# Editing a minibinder against an AcrR family regulator

The target was an AcrR family transcriptional regulator from Novosphingobium.

Target sequence: MARPLSVTDAQVLDATAAVLAELGPHELSISEIARRVGLSRAAITQRFGNLDDLKRRLMDRMVVEFETRMQAIVVEPGAAGLIRVAELLGTMIGKRERFTNFMYRYHTSIQDPILMVLEERRGEALRALIARAMPPIAIEKAAAVDAFMAHMTGSMMNWHTSQHPDAAEFLRERAIVWVRLARIPLDEAGL

Starting binder: NDKSEKLIVYFFLASMFVVDGDDGDDDVEEIEEYLKDFLKSGDDDDPDNKSFARYILAFLRLFS

Co-folded model of the target and the binder:
């Protein structure tokens, strides 16, 4: 066939996101999406299924966007890169009250098969970032990445029960401890 | 860049609110206000950041 598709799947998903972002969930319908992209309801339904199927495709695209951006984060291998990852993690958990809410919702999320997949993909994206920051050390890289991630997770819990005001600074300090235990070169004057 | 990293942070947080759709959470309101202002600004020429911000806001509203 010489004629390409006039409207891509990405354009339909962008229109779906635009309806939600501009008008809210009550205005979300196959009819409104079809109108915005110039397709029939039948064309949307044939390509994407029902509205729930379209919502799942939107969720997948959002996770893909997150994965892409995580992969684009520039970190250098070594102590500086691992410390930067630790600081980013601290920024993600933010305030103490926010982390409390995160832990409640995380527990619920892992009990839902759909949300569990999102958690797995987020975890893999983070492991990939750590792997790019991880220099060669005495143990296999996958094991080193897993050990660093476990150390950061435990440090988040310790921060949460402490009186330390700043999660990012706390995790940065804990990453320095890990770097020293792993015998990764560290410039004491810069840290 | 700082805007891209902030959007990554906000996606991370937003995905945690999918399970419980109740509003009134100060964090949800903060994220929505930032994203609305980000989308209304004319100053960011990066269409990829605008697209990502729109998806995060859509995600929050999908399960509200």
């Amino acid at each position: 066939m010489a004629r390409p598709l006039s409207v891509t799947d990405a354009q339909v998903l962008d229109a779906t996101a635009a309806v939600l972002a501009e008008l809210g969930p009550h205005e979300l319908s196959i009819s409104e999406i079809a109108r915005r992209v110039g397709l029939s309801r039948a064309a949307i339904t044939q390509r994407f299924g029902n509205l729930d199927d379209l919502k799942r495709r939107l969720m997948d695209r959002m996770v893909v966007e997150f994965e892409t951006r995580m992969q684009a984060i520039v970190v250098e291998p070594g102590a500086a890169g691992l410390i930067r990852v630790a600081e980013l993690l601290g920024t993600m958990i933010g305030k103490r009250e926010r982390f409390t809410n995160f832990m409640y919702r995380y527990h619920t999320s892992i009990q839902d098969p759909i949300l569990m997949v999102l958690e797995e993909r987020r975890g893999e994206a983070l492991r990939a970032l750590i792997a790019r920051a991880m220099p060669p050390i005495a143990i296999e890289k996958a094991a080193a990445v897993d050990a660093f991630m476990a150390h950061m997770t435990g440090s988040m819990m310790n921060w949460h029960t402490s009186q330390h005001p700043d999660a990012a600074e706390f995790l940065r300090e804990r990453a320095i401890v890990w770097v020293r235990l792993a015998r990764i070169p560290l410039d004491e004057a810069g840290l | 860049n700082d805007k891209s990293e902030k959007l990554i942070v906000y996606f991370f947080l937003a995905s945690m609110f999918v399970v419980d759709g109740d509003d009134g959470d100060d964090d949800v309101e903060e994220i929505e206000e930032y994203l609305k202002d980000f989308l209304k600004s004319g100053d960011d020429d990066d269409p990829d950041n605008k697209s990502f911000a729109r998806y995060i806001l859509a995600f929050l509203r999908l399960f509200s």

All structures and binding outcomes here were predicted by computer, not measured.

## Asp20→Gly

Where Asp20→Gly was made, the binder's predicted affinity climbed. This loop position only grazed target Arg105 before and after, so direct contacts did not explain the gain. Glycine may have let the loop settle more easily. The mutant became the reference, the best design so far and the basis for further edits.

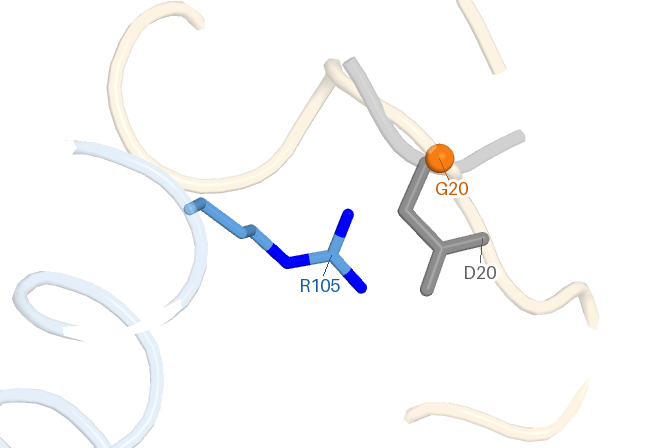
Asp20→Gly beside target Arg105, with the old side chain in gray, the new in orange and target residues in blue. In every panel, a dashed line is a polar contact in that particular model; the text follows the consensus of the predictions, so the two can differ.

## Ser4→Thr + Leu7→Glu + Asp25→Glu + Asp48→Ala

These edits rendered the binder far less sticky in the prediction, leaving no reliable pose. In the reference, binder Ser4 and the backbone of Asp48 hydrogen-bonded to target Arg69, which binder Leu7 brushed, while binder Asp25 formed a salt bridge with target Arg105. Disturbance around Arg69 was a possible cause, but no edit could be singled out.

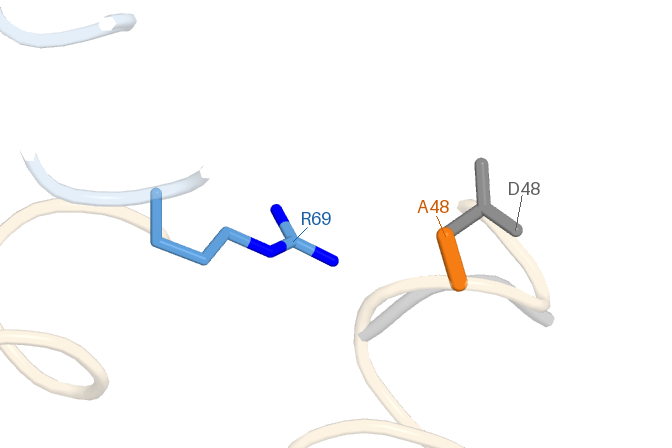
Asp48→Ala and target Arg69.

## Phe11→His + Arg54→Trp + Arg61→Met + Leu62→Gly

Per the model, binding after these edits moved sharply downward, and the binder could not be placed with confidence. Binder Phe11 had packed against target Met62, Phe66 and Leu118. In the third helix, Arg54 had rested on target Ala17 and Ala18, Arg61 had hydrogen-bonded to the backbone of target Leu20 and Ala21, and Leu62 had met target Leu20 and Lys55. The mutant probably sacrificed both nonpolar packing and hydrogen bonds.

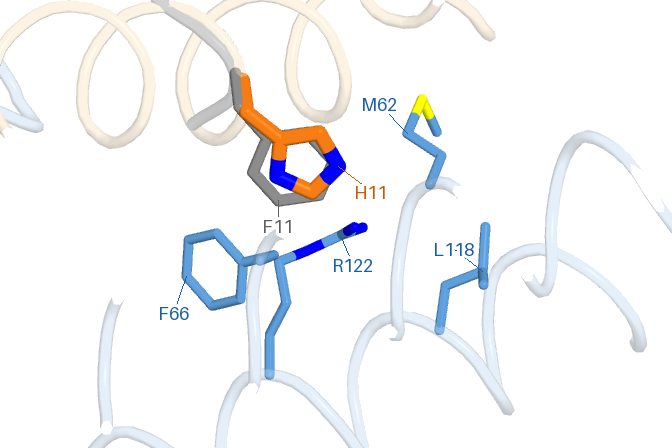
Phe11→His among target Met62, Phe66, Leu118 and Arg122.

## Asp27→Glu

For the Asp27→Glu mutant, predicted affinity rose. This second-helix position kept its salt bridge with target Arg98 and added a hydrogen bond to target Asn101. Glutamate carries the same charge one methylene farther out, which plausibly let it reach both partners. The edit was carried forward.

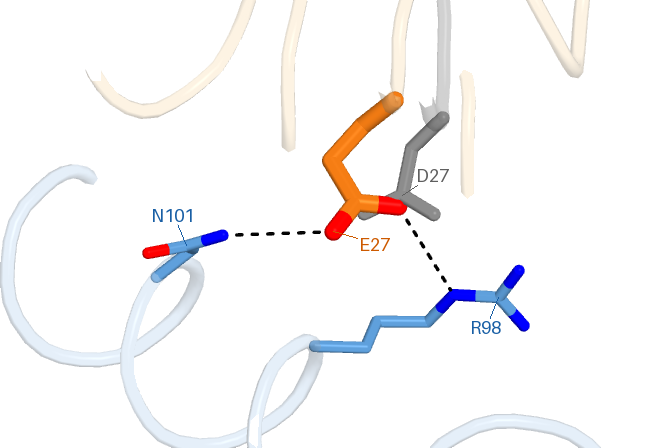
Asp27→Glu with target Arg98 and Asn101.

## Phe12→Trp + Val19→Ile

This mutant's computed affinity increased. In the first helix, Trp12 kept phenylalanine's contacts with target Phe66, Met92 and Arg122, and its larger ring also reached Leu126. Binder loop residue 19 moved from target Thr108 and Leu115 to Phe102 and Tyr106, and its backbone hydrogen bond switched from Arg105 to Ser109. Either edit might have filled nonpolar space better, and both entered the reference.

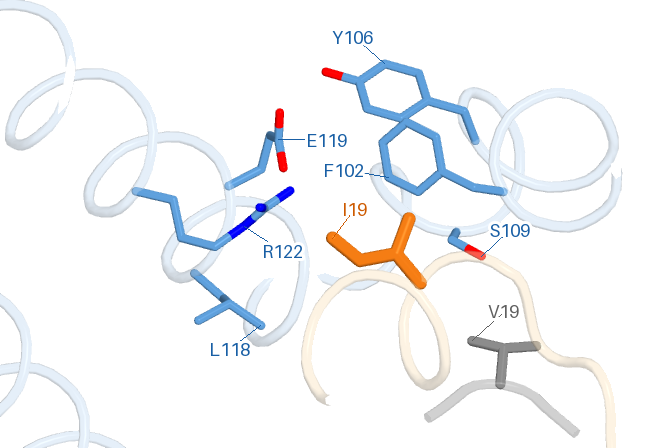
Val19→Ile near target Phe102, Tyr106 and Ser109, with the old binder laid onto the new pose.

## Leu7→Phe + Gly20→Arg + Glu27→Asn + Ile31→Arg

This mutant was predicted to be a much weaker binder than the reference and had no dependable pose. Binder Glu27 had paired with target Arg98, whereas Leu7, Gly20 and Ile31 had barely reached the target. Removing the acid and adding arginines near target Arg98 and Arg105 may have turned attraction into repulsion.

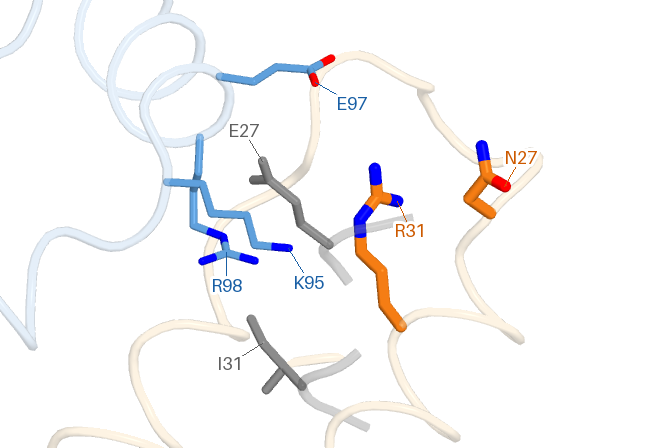
Glu27→Asn + Ile31→Arg near target Lys95, Glu97 and Arg98, with the mutant laid onto the earlier design's pose.

## Met16→Asp

Where Met16→Asp was made, predicted affinity was roughly preserved. Methionine, in the first helix, had packed against target Ile93, Phe99 and Phe102. Aspartate kept only Phe102 of these but formed a salt bridge with target Arg122, which perhaps offset the lost packing. The reference retained methionine.

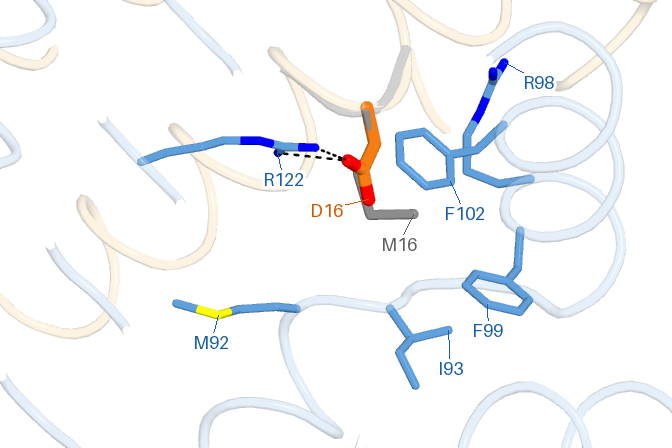
Met16→Asp among target Ile93, Phe99, Phe102 and Arg122.

## Glu5→Leu

Glu5→Leu left the modelled binder about as sticky as before. Near the start of the first helix, a salt bridge with target Arg84 gave way to packing on target Ile73 and Leu88. With charged and nonpolar partners both in reach, the site apparently accepted either chemistry. The edit was not kept.

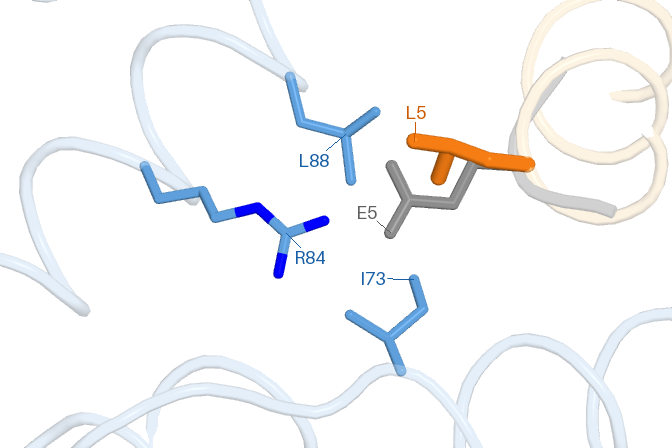
Glu5→Leu with target Ile73, Arg84 and Leu88.

## Phe11→Thr + Tyr55→Ala

Predicted binding after this pair moved steeply downward. Binder Tyr55, in the third helix, had hydrogen-bonded to target Asp14 and Arg61 and packed against a patch including Ala17, Leu58 and Met62; alanine touched only Met62. Binder Thr11 still met target Met62 and Phe66 but no longer Leu118 or Arg122. Losing the rings probably left space unfilled, although their separate costs were unknown.

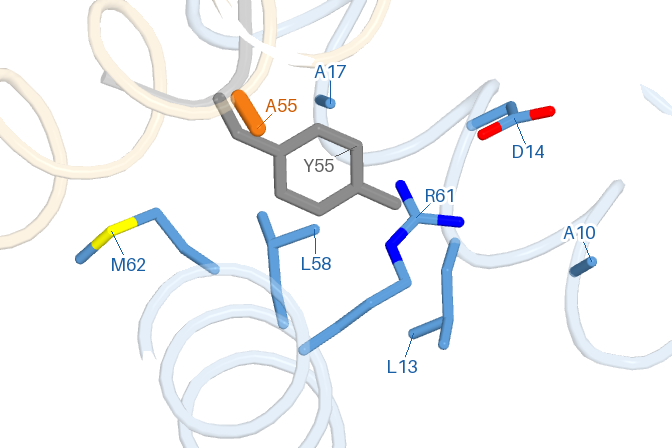
Tyr55→Ala facing target Asp14, Ala17, Leu58, Arg61 and Met62.

## Ile56→Arg + Leu57→Ile

For this mutant, expected affinity fell greatly, and no trustworthy pose emerged. Binder Ile56 had only skimmed target Met62, and Leu57 had packed on target Ala21. Such modest contacts did not explain the loss. A new charge and a β-branched residue might have unsettled the third helix itself.

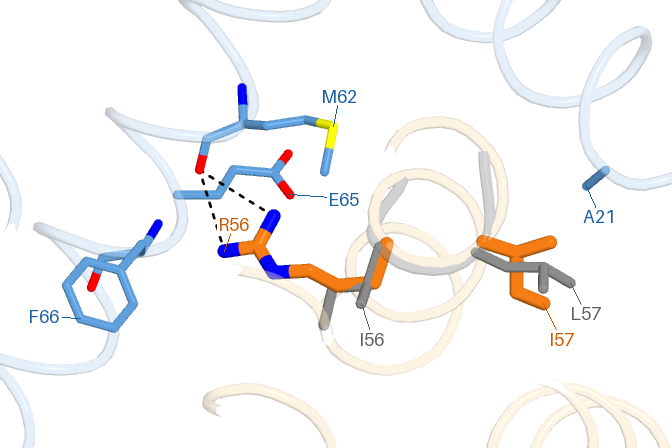
Ile56→Arg + Leu57→Ile near target Ala21, Met62, Glu65 and Phe66.

## Phe59→Lys

The Phe59→Lys mutant's predicted affinity decreased markedly. This third-helix ring had lain against target Met59, Met62 and Leu118, while lysine kept only Met62. Farther away, binder Ser4 and Ile8 also lost contacts. A charge probably suited this oily patch poorly, and the edit was discarded.

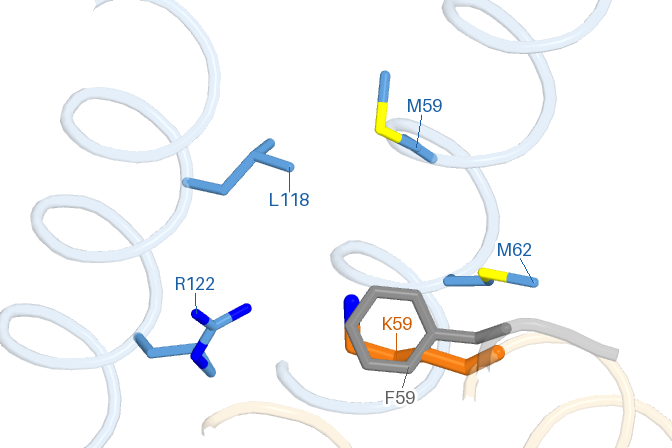
Phe59→Lys among target Met59, Met62, Leu118 and Arg122.

## Gly21→Leu + Arg61→Lys

This mutant was a far weaker binder than the reference in the model. Binder Arg61 had hydrogen-bonded to the backbone of target Leu20 and Ala21, whereas lysine merely packed on Leu20. Positive charge alone evidently did not reproduce the bonds of arginine's guanidinium group. Binder residue 21 hardly touched target Arg105 in either form, but replacing its glycine could also have strained the loop.

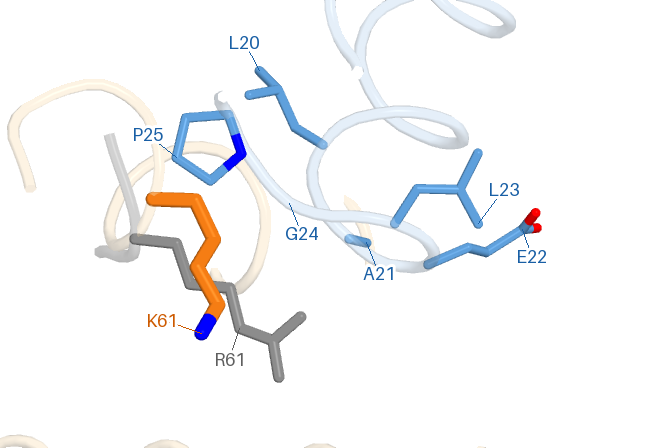
Arg61→Lys beside target Leu20, Ala21 and Pro25.

## Lys6→Glu + Ile8→Val + Val18→Ile + Phe59→Leu

Where these edits were made, computed affinity climbed. Binder residue 6 had no stable target contact in either form. Val8 kept target Phe66, Arg69 and Met70 but released Ile73, and Ile18 shifted from target Leu115 to Leu118. Leu59, like lysine earlier, packed only on target Met62, suggesting that lysine's charge had mattered more than the missing ring. The contacts did not reveal which edit helped, and all were carried forward.

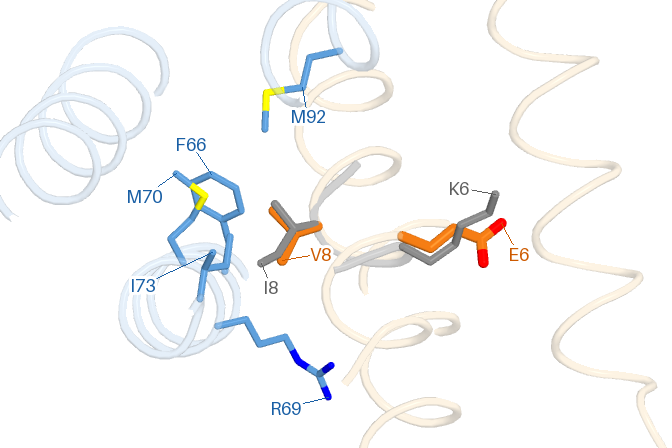
Ile8→Val + Lys6→Glu near target Phe66, Arg69, Met70 and Ile73.

## Ser4→Leu + Phe11→Tyr + Glu27→Leu + Leu62→Tyr

These edits made the binder less sticky in the prediction. Leu4 replaced a hydrogen bond to target Arg69 with packing, and Leu27 gave up the salt bridge to target Arg98. Tyr11 kept target Phe66 but lost Met62 and Val63. Binder Tyr62 added contact with target Met62, yet the new packing apparently could not repay the combined losses. The reference stood.

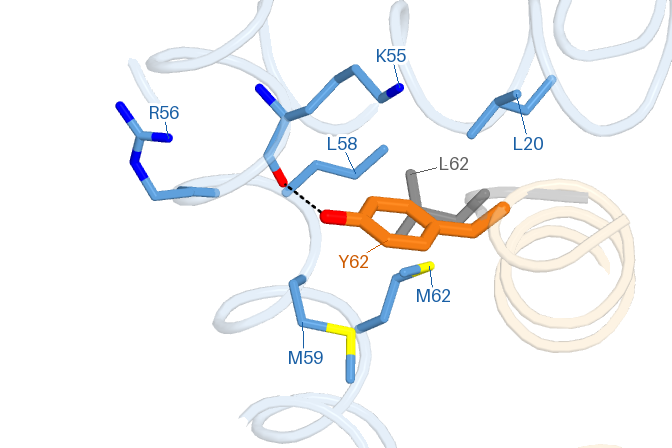
Leu62→Tyr among target Leu20, Lys55, Met59 and Met62.

## Leu13→Ile + Leu59→Phe

Per the model, binding after this pair moved far downward. In the first helix, Ile13 kept target Arg98 but lost Met92. Binder Phe59 regained target Met59 and Leu118, while binder Leu62 lost its contact with target Leu20 and its backbone hydrogen bond to Lys55. Earlier references had accommodated Phe59, so branching at position 13 or a poorer fit of the ring in this background could have been responsible. Neither edit was kept.

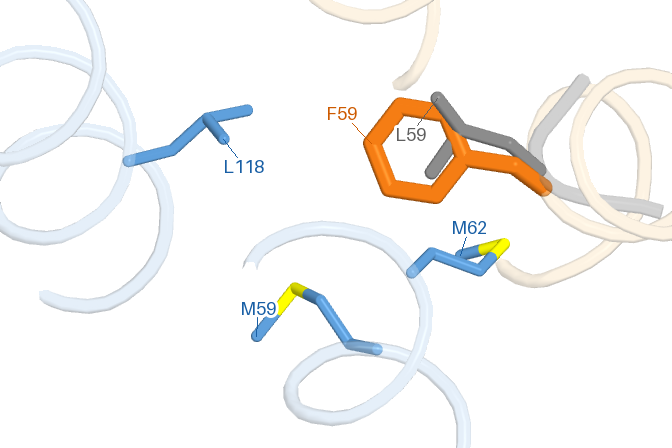
Leu59→Phe with target Met59, Met62 and Leu118.

## Val9→Ala

For the Val9→Ala mutant, predicted affinity stayed about level. This first-helix position lost target Thr91 but kept Met92, suggesting that the Thr91 contact contributed little. The reference retained valine.

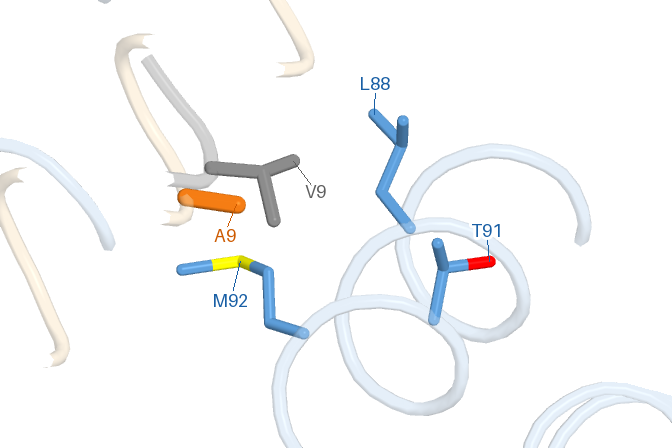
Val9→Ala near target Leu88, Thr91 and Met92.

## The final design

The best design carried Lys6→Glu + Ile8→Val + Phe12→Trp + Val18→Ile + Val19→Ile + Asp20→Gly + Asp27→Glu + Phe59→Leu. It was predicted to bind far better than the starting binder, with a confidently modelled interface.

Final binder: NDKSEELVVYFWLASMFIIGGDDGDDEVEEIEEYLKDFLKSGDDDDPDNKSFARYILALLRLFS

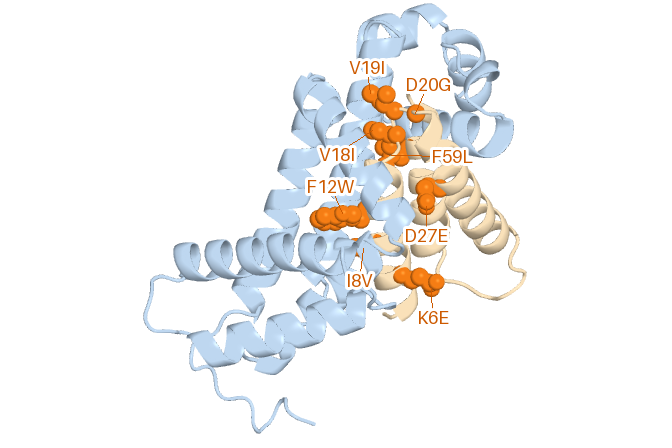
The final complex, with the target in pale blue, the binder in pale orange and side chains that differ from the start as orange spheres.

## What the predictions favored

The predictions favored nonpolar side chains along the binder's first and third helices. Phe11 and Trp12 covered the target surface around Phe66, Leu13 met target Met92, and Leu59 lay on target Met62. Tyr55 combined ring packing with hydrogen bonds to target Asp14 and Arg61, while the binder's own Arg61 bonded to the backbone of target Leu20 and Ala21. Support for most of these choices came from combined edits.

Single edits gave the clearest guidance: glycine at binder position 20, glutamate at 27 to pair with target Arg98, and no lysine at 59. Binder positions 5, 9 and 16 tolerated the substitutions tried. More tentatively, the predictions argued against shrinking the aromatic residues at 11 and 55, replacing the binder's Arg61, or adding positive charge near target Arg98 and Arg105.